Scientist: The target is an Fe-S cluster protector protein from the Terrabacteria group: MATIVCNRCHRRRKPLAEPPAGGDLGKAIVEHVCPACWDEWREMSARLINHYGLNLGLPDHRRELRRAMKEFLGLEE

The starting nanobody, numbered sequentially like the target, is: EVQLLESGGGEVQPGGSLRLSCAASGFTFNLYGMSWYRQAPGKQREWVSIIRVFGKTYYAESVKGRFTISRDNAKNTLYLQMSSLRAEDTAVYYCARSPYFFFVIFGGELDYWGQGTLVTVKP

Computed backbone of the complex, before any changes:
């Protein structure tokens, strides 16, 4: 399996084995985010959801969390 | 019991530098963005800078390249390093807490701010 240079930690790492999301976003995560930084996002996202009371049944809340994910992981344009 | 306490203000010559600090307590500091605002005498308050939860920084055009916002999450402290100061930078400077998801804080971008610290750039 080829390695990637992680957008967040800037180290050469093995990529995630499977895309964690569908479509172009999932491909971008596999290509640019290492498993350790992805795990850090999962932990941070849980803290954000709990602290701010995000309801992931609401499209606006999902959109804002996805925006936060892109900022955290260095996937913004 | 959210508290934001600014310090580091004072008088300085044009071209000089100051570092402002904002000591925060009563909340989980690292889950909030933090910002600086300023208000010159007789003027409305204006936004200066924000550092977001994940560290990304933004600046008002009037201070870009001269001011640097930073934070130390271990010390619950926000900083503003000001350099190349000008007379128009004279103001009371306030730190403010900025919730990350503004859609969950309806009607406001700020929910707490400090009492301010005066910066005077002498002629």
């Amino acid at each position: 399996m080829a390695t990637i240079v992680c957008n967040r930690c800037h180290r050469r790492r093995k990529p995630l084995a499977e895309p964690p999301a569908g479509g172009d976003l999932g491909k971008a995560i596999v290509e640019h985010v290492c498993p350790a930084c992805w795990d850090e996002w999962r932990e941070m996202s849980a803290r954000l959801i709990n602290h701010y009371g995000l309801n992931l049944g609401l499209p606006d809340h999902r959109r804002e969390l996805r925006r936060a994910m892109k900022e955290f992981l260095g996937l913004e344009e | 019991e959210v508290q934001l306490l600014e310090s580091g203000g004072g008088e300085v010559q044009p071209g000089g530098s100051l570092r402002l600090s904002c000591a925060a307590s009563g909340f989980t500091f690292n889950l909030y963005g933090m910002s600086w605002y300023r208000q010159a005498p007789g003027k409305q308050r204006e936004w200066v800078s924000i550092i977001r939860v994940f560290g990304k920084t933004y600046y008002a055009e009037s201070v870009k390249g001269r001011f640097t916002i930073s934070r130390d999450n271990a010390k619950n402290t926000l900083y503003l390093q000001m350099s190349s100061l000008r007379a128009e930078d004279t103001a009371v400077y306030y730190c403010a807490r900025s919730p990350y998801f503004f859609f969950v804080i309806f009607g406001g971008e700020l929910d707490y701010w400090g009492q301010g610290t005066l910066v005077t750039v002498k002629p």

All structures and binding outcomes here are computed, not measured.

True or false: the binder substitution Phe54→Lys would favor binding. This CDR2 ring rests against target Met44, Ala68, Glu71 and Phe72.

Colleague: False; predicted binding is far worse, and no reliable pose emerges. Burying a charge in that largely hydrophobic patch is probably costly.

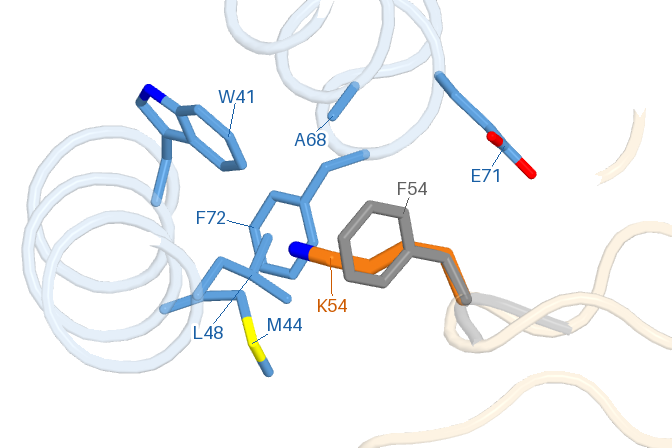
Phe54→Lys overlaid on the earlier pose near Met44 and Phe72, with the old side chain gray, the new orange and target residues blue. The close-ups each come from a single predicted structure, whose polar contacts are dashed; the text counts only contacts that most of the models share.

Scientist: Would you expect Leu31→Lys + Phe54→Tyr to destabilise the complex? Besides that ring, this replaces a CDR1 leucine that touches target His51 and hydrogen-bonds through its backbone to Tyr52.

Colleague: Yes, it is likely greatly destabilised. With no trustworthy pose and two simultaneous substitutions, neither can be singled out.

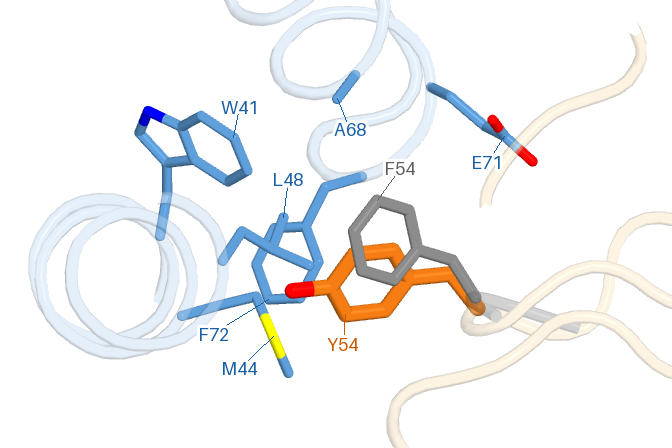
Phe54→Tyr overlaid on the earlier pose near target Met44, Ala68 and Phe72.

Scientist: Will the target be bound less tightly after Ile105→Arg? This CDR3 isoleucine makes no lasting contact.

Colleague: No, more tightly, by prediction, and this candidate becomes the working design. Arg105 only grazes target His51, which explains little; replacing an exposed hydrophobic side chain may help.

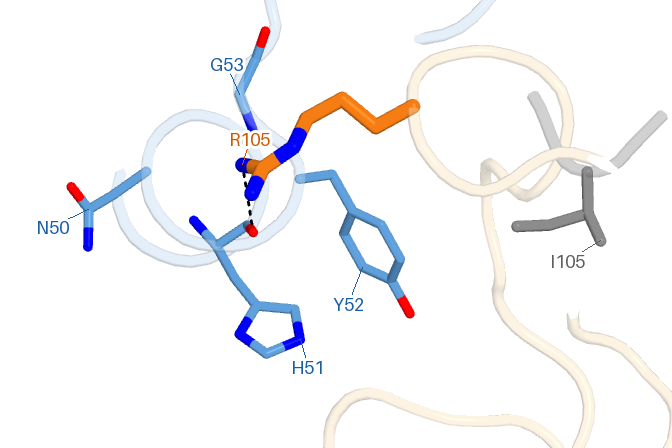
Ile105→Arg near target His51 and Gly53, with the old binder overlaid on the new pose.

Scientist: Does Phe101→His + Arg105→Lys impair binding? Arg105 has that glancing contact, while Phe101, also in CDR3, nestles among target Leu48, Tyr52, Leu54, Glu64 and Ala68.

Colleague: Yes, predicted binding is impaired. His101 merely brushes target Arg67, and Lys105 has no steady partner. Lost hydrophobic packing is a plausible cause, though the substitutions are not separated.

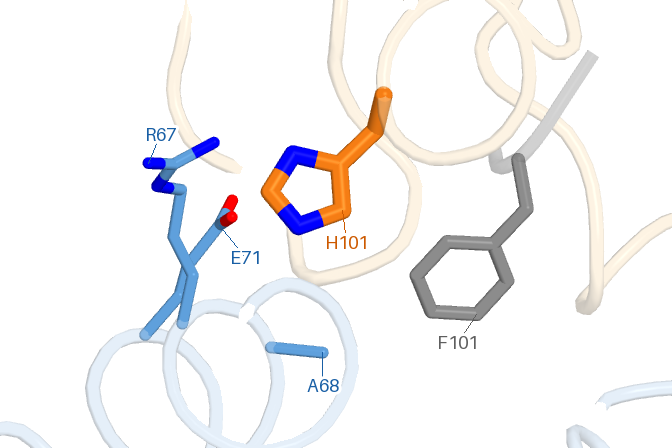
Phe101→His near target Arg67, Ala68 and Glu71, with the old binder overlaid on the new pose.

Scientist: True or false: Asn30→Asp would favor binding. This CDR1 asparagine hydrogen-bonds to target Arg47.

Colleague: True, as modelled, and it is carried forward. Asp30 forms a salt bridge with Arg47, and binder Leu31 now leans on that arginine too. Charge pairing probably secures this edge.

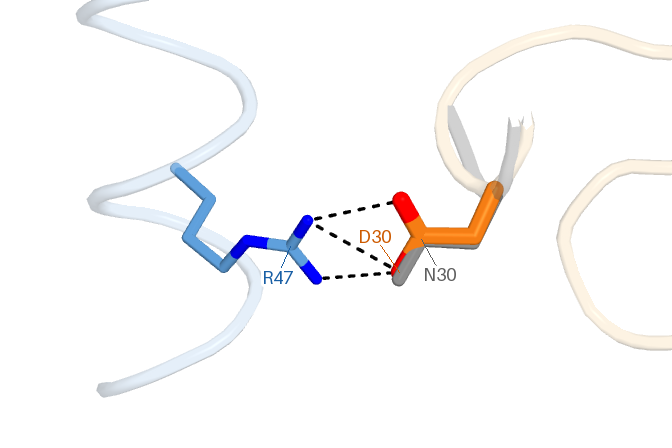
Asn30→Asp beside target Arg47.

Scientist: Would you expect Phe102→Ile + Phe103→Ile to destabilise the complex? In CDR3, Phe102 has no consistent contact, while Phe103 lies against target Leu54, His61 and Glu64.

Colleague: No, stability likely stays about the same, and the working design is unchanged. Ile102 remains unengaged, and Ile103 meets target Asp60 and Glu64. Neither ring seems essential.

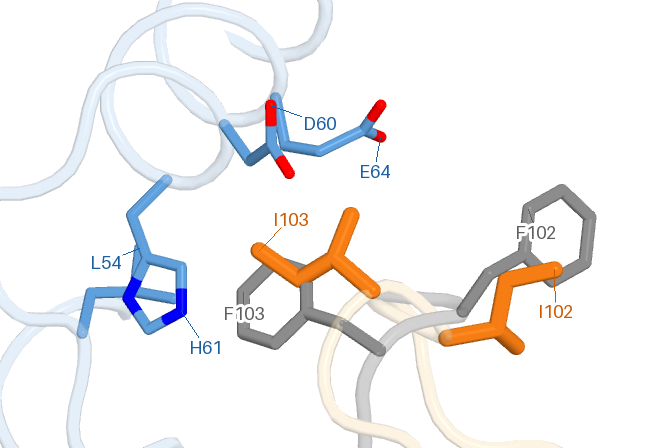
Phe102→Ile + Phe103→Ile with target Leu54, Asp60, His61 and Glu64.

Scientist: Will the target be bound less tightly after Phe54→Trp, enlarging the ring that meets its Met44, Ala68, Glu71 and Phe72?

Colleague: Yes, much less tightly, according to the prediction. Trp54 keeps the other contacts but cedes Met44 to binder Val53. Binder Tyr58 gains a hydrogen bond to target Glu71, while binder Tyr100 stops packing against target Tyr52. The extra bulk probably shifts the fit.

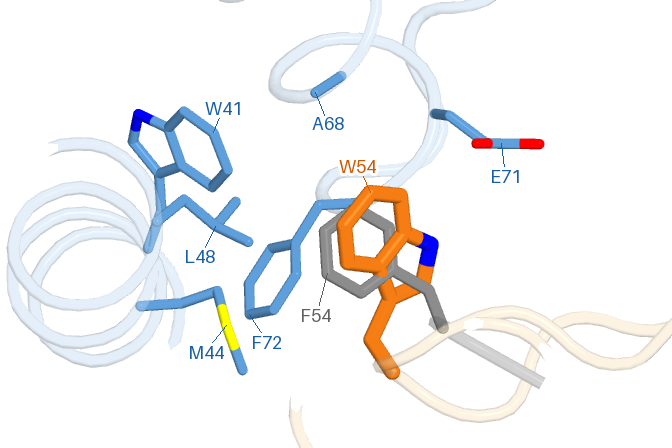
Phe54→Trp with target Met44, Ala68, Glu71 and Phe72.

Scientist: Does Phe103→Leu impair binding, given that ring's contacts with target Leu54, His61 and Glu64?

Colleague: No; predicted binding is essentially intact, though the substitution is not kept. Leu103 only skims Glu64, suggesting those contacts contribute little.

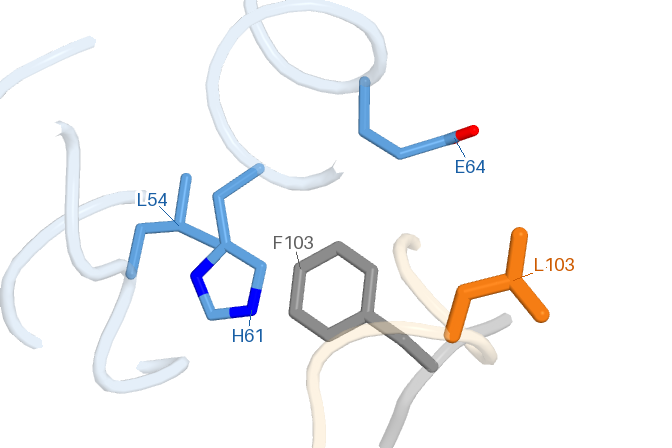
Phe103→Leu with target Leu54, His61 and Glu64.

Scientist: True or false: Pro99→Asp + Gly107→Phe would favor binding. In CDR3, Pro99 lightly touches target Tyr52, and Gly107 has no steady partner.

Colleague: False; the pair is predicted to disfavor binding. Neither new residue engages the target. Binder Phe54 gains target Trp41, but binder Tyr100 loses its packing against target Ala68 and hydrogen bond to Glu71, and binder Phe101 loses target Leu54. Replacing proline and glycine may reshape the loop.

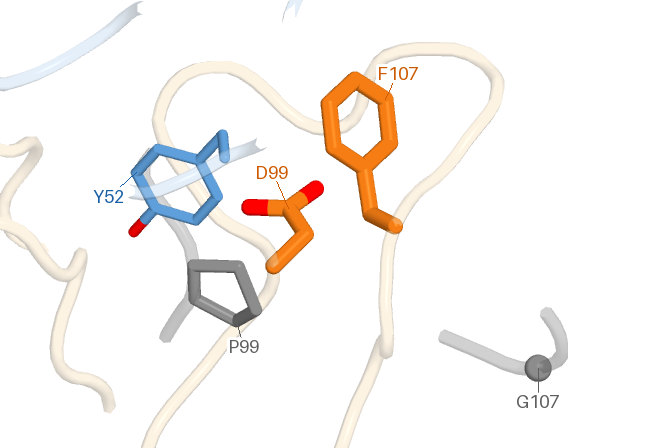
Pro99→Asp + Gly107→Phe with target Tyr52.

Scientist: Would you expect Gly33→Asn + Val104→Pro to destabilise the complex? Gly33 in CDR1 makes no regular contact; Val104 in CDR3 rests on target Tyr52.

Colleague: No, it is likely stabilised, and both join the working design. Neither new residue steadily touches the target, so contacts don't explain the gain. Proline might stiffen CDR3, but either substitution could be responsible.

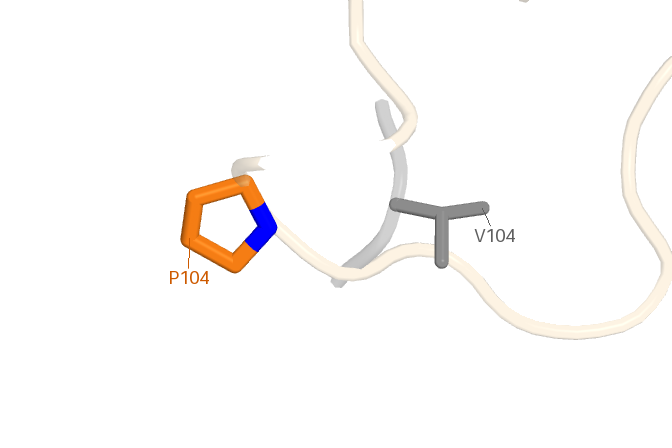
Val104→Pro, with the old binder overlaid on the new pose and no target residue close enough to draw.

Scientist: Will the target be bound less tightly after Thr28→Ala + Asp30→Ile? In CDR1, Thr28 brushes target Arg47 and His51, and Asp30 holds the salt bridge.

Colleague: Yes, less tightly, as computed. Ala28 grazes His51 and Ile30 reaches target Met44, but Arg47 loses both the bridge and its contact with binder Leu31. That fits a useful charge pair, although Ala28 may contribute.

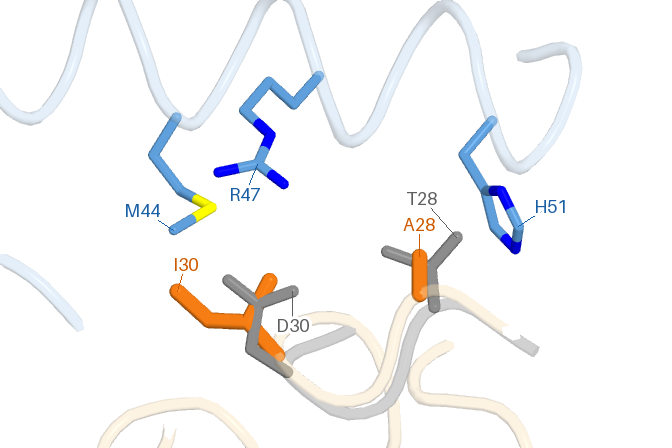
Thr28→Ala + Asp30→Ile with target Met44, Arg47 and His51.

Scientist: Does Phe101→Asn impair binding? It removes the ring from the patch around target Leu48, Tyr52 and Leu54.

Colleague: Yes, modelled binding is impaired. Asn101 scarcely reaches target Glu64. Binder Phe102 moves onto Leu48 and Tyr52, and binder Phe54 onto Leu48, apparently without making up for the missing ring.

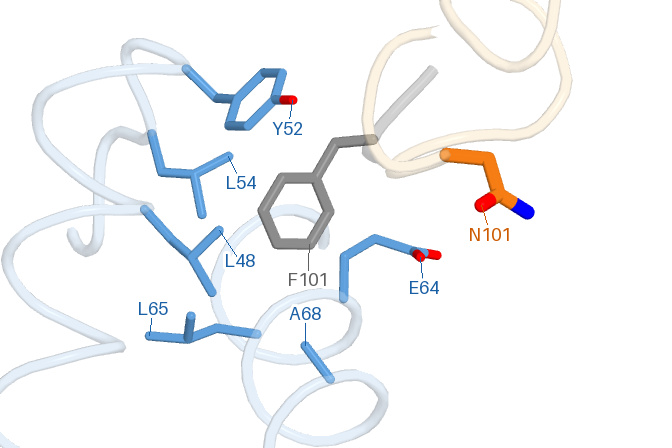
Phe101→Asn with target Leu48, Tyr52, Leu54 and Glu64.

Scientist: True or false: Lys56→Arg would favor binding. This CDR2 lysine forms a salt bridge with target Glu76.

Colleague: False; predicted binding is about the same, so lysine stays. Arg56 preserves the bridge and also touches target Glu71. Either positive side chain seems adequate.

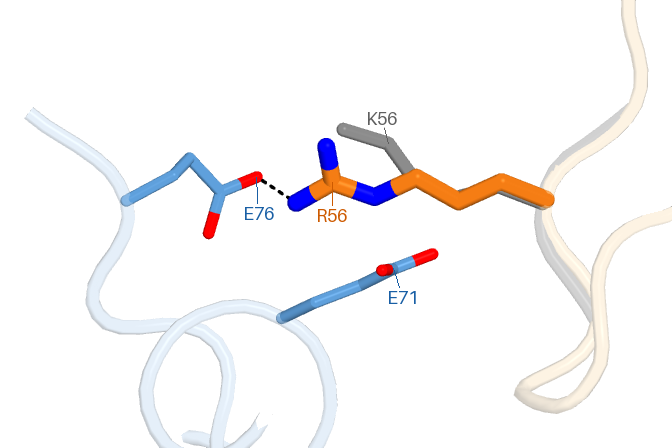
Lys56→Arg with target Glu71 and Glu76.

Scientist: Would you expect Arg52→Lys + Phe54→Trp to destabilise the complex? In CDR2, Arg52 pairs with target Glu71, beside the patch binder Phe54 covers.

Colleague: Yes, likely severely. Lys52 retains the salt bridge, while Trp54 meets target Met44, Leu48, Glu71 and Phe72 but misses Ala68. Tryptophan alone brings a large predicted loss, making it the likelier cause.

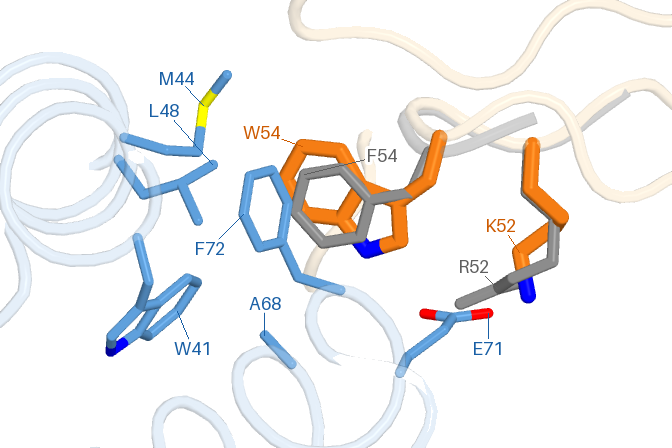
Arg52→Lys + Phe54→Trp with target Met44, Leu48, Glu71 and Phe72.

Scientist: Will the target be bound less tightly after Phe101→Arg, at the patch around its Leu48, Leu54 and Glu64?

Colleague: Yes, predicted binding is far weaker. Arg101 hardly touches Glu64, though binder Phe102 gains contact there. A nearby acid apparently cannot compensate for lost hydrophobic packing.

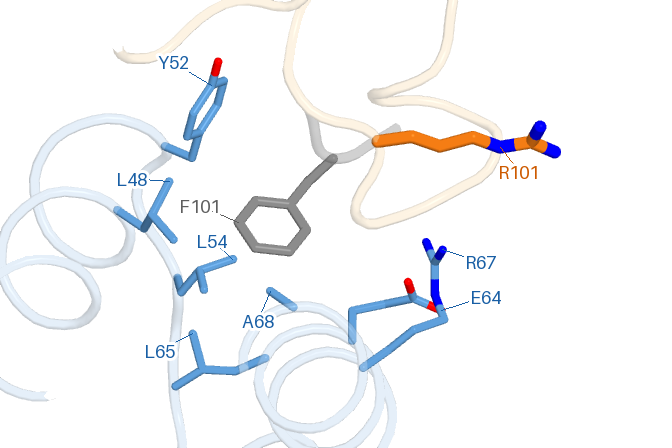
Phe101→Arg with target Leu48, Tyr52, Leu54 and Glu64.

Scientist: Does Phe103→Tyr + Arg105→Asn impair binding? Phe103 touches target Leu54, His61 and Glu64, and Arg105 now hydrogen-bonds to target Gly53's backbone.

Colleague: No; binding is expected to stay about level, and neither is adopted. Tyr103 meets target Asp60, His61 and Glu64, while Asn105 makes no lasting contact. The arginine's hydrogen bond looks dispensable, unless tyrosine offsets its loss.

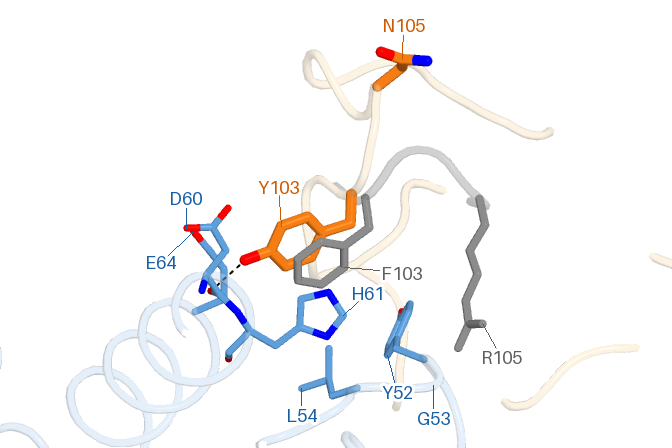
Phe103→Tyr + Arg105→Asn with target Gly53, Asp60, His61 and Glu64.

Scientist: True or false: Tyr32→Arg would favor binding. This CDR1 tyrosine lies against target His51 and hydrogen-bonds to it.

Colleague: False; it is predicted to disfavor binding strongly. Arg32 touches and hydrogen-bonds to target His51 and Tyr52, but binder Pro99 and Tyr100 lose their hold on Tyr52, including a backbone hydrogen bond. The new contacts seem to come at CDR3's expense.

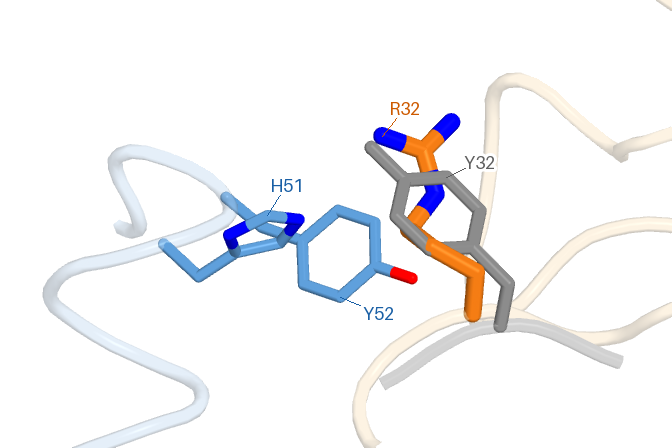
Tyr32→Arg with target His51 and Tyr52.

Scientist: Would you expect Tyr32→Glu, replacing the same partner of target His51, to destabilise the complex?

Colleague: Yes, it is likely destabilised. Glu32 hydrogen-bonds to target His51 and Tyr52, yet binder Pro99 again loses Tyr52. With both charges disfavored, the neutral ring probably fits better.

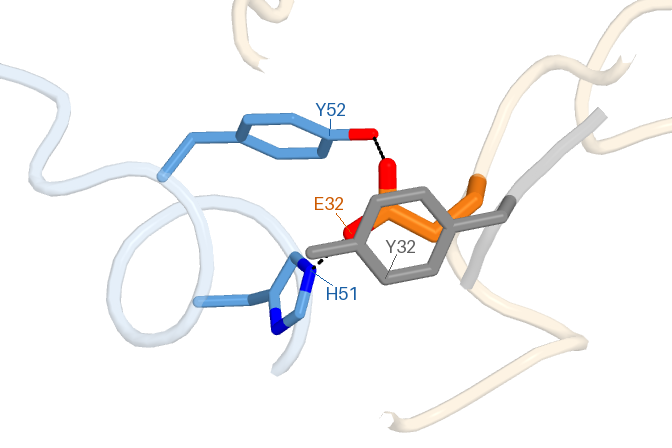
Tyr32→Glu with target His51 and Tyr52.

Scientist: Which candidate is best overall?

Colleague: The working design with Asn30→Asp + Gly33→Asn + Val104→Pro + Ile105→Arg has a confidently modelled interface and far better predicted binding than the start: EVQLLESGGGEVQPGGSLRLSCAASGFTFDLYNMSWYRQAPGKQREWVSIIRVFGKTYYAESVKGRFTISRDNAKNTLYLQMSSLRAEDTAVYYCARSPYFFFPRFGGELDYWGQGTLVTVKP

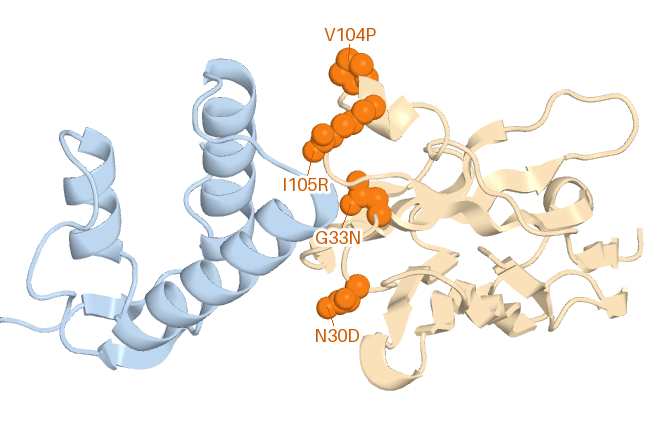
The final complex, with the target pale blue, the binder pale orange and side chains that differ from the start as orange spheres.

Scientist: What does this target want from a binder?

Colleague: The predictions favor phenylalanines at binder positions 54 and 101, covering the hydrophobic surface around target Met44, Leu48, Ala68 and Phe72, and tyrosine at binder position 32 against target His51. They also favor aspartate at binder position 30, facing target Arg47. The best design keeps binder Tyr100 against target Tyr52, and positive charges at binder positions 52 and 56 opposite target Glu71 and Glu76.

Elsewhere on the binder, Asn33 and Pro104 are favored as a pair, position 105 seems to prefer a polar residue to isoleucine, and 102 and 103 tolerate other hydrophobic side chains. The predictions argue against lysine or tryptophan at 54, polar or charged residues at 101, either charge at 32, and changes that pull Tyr100 away from the target.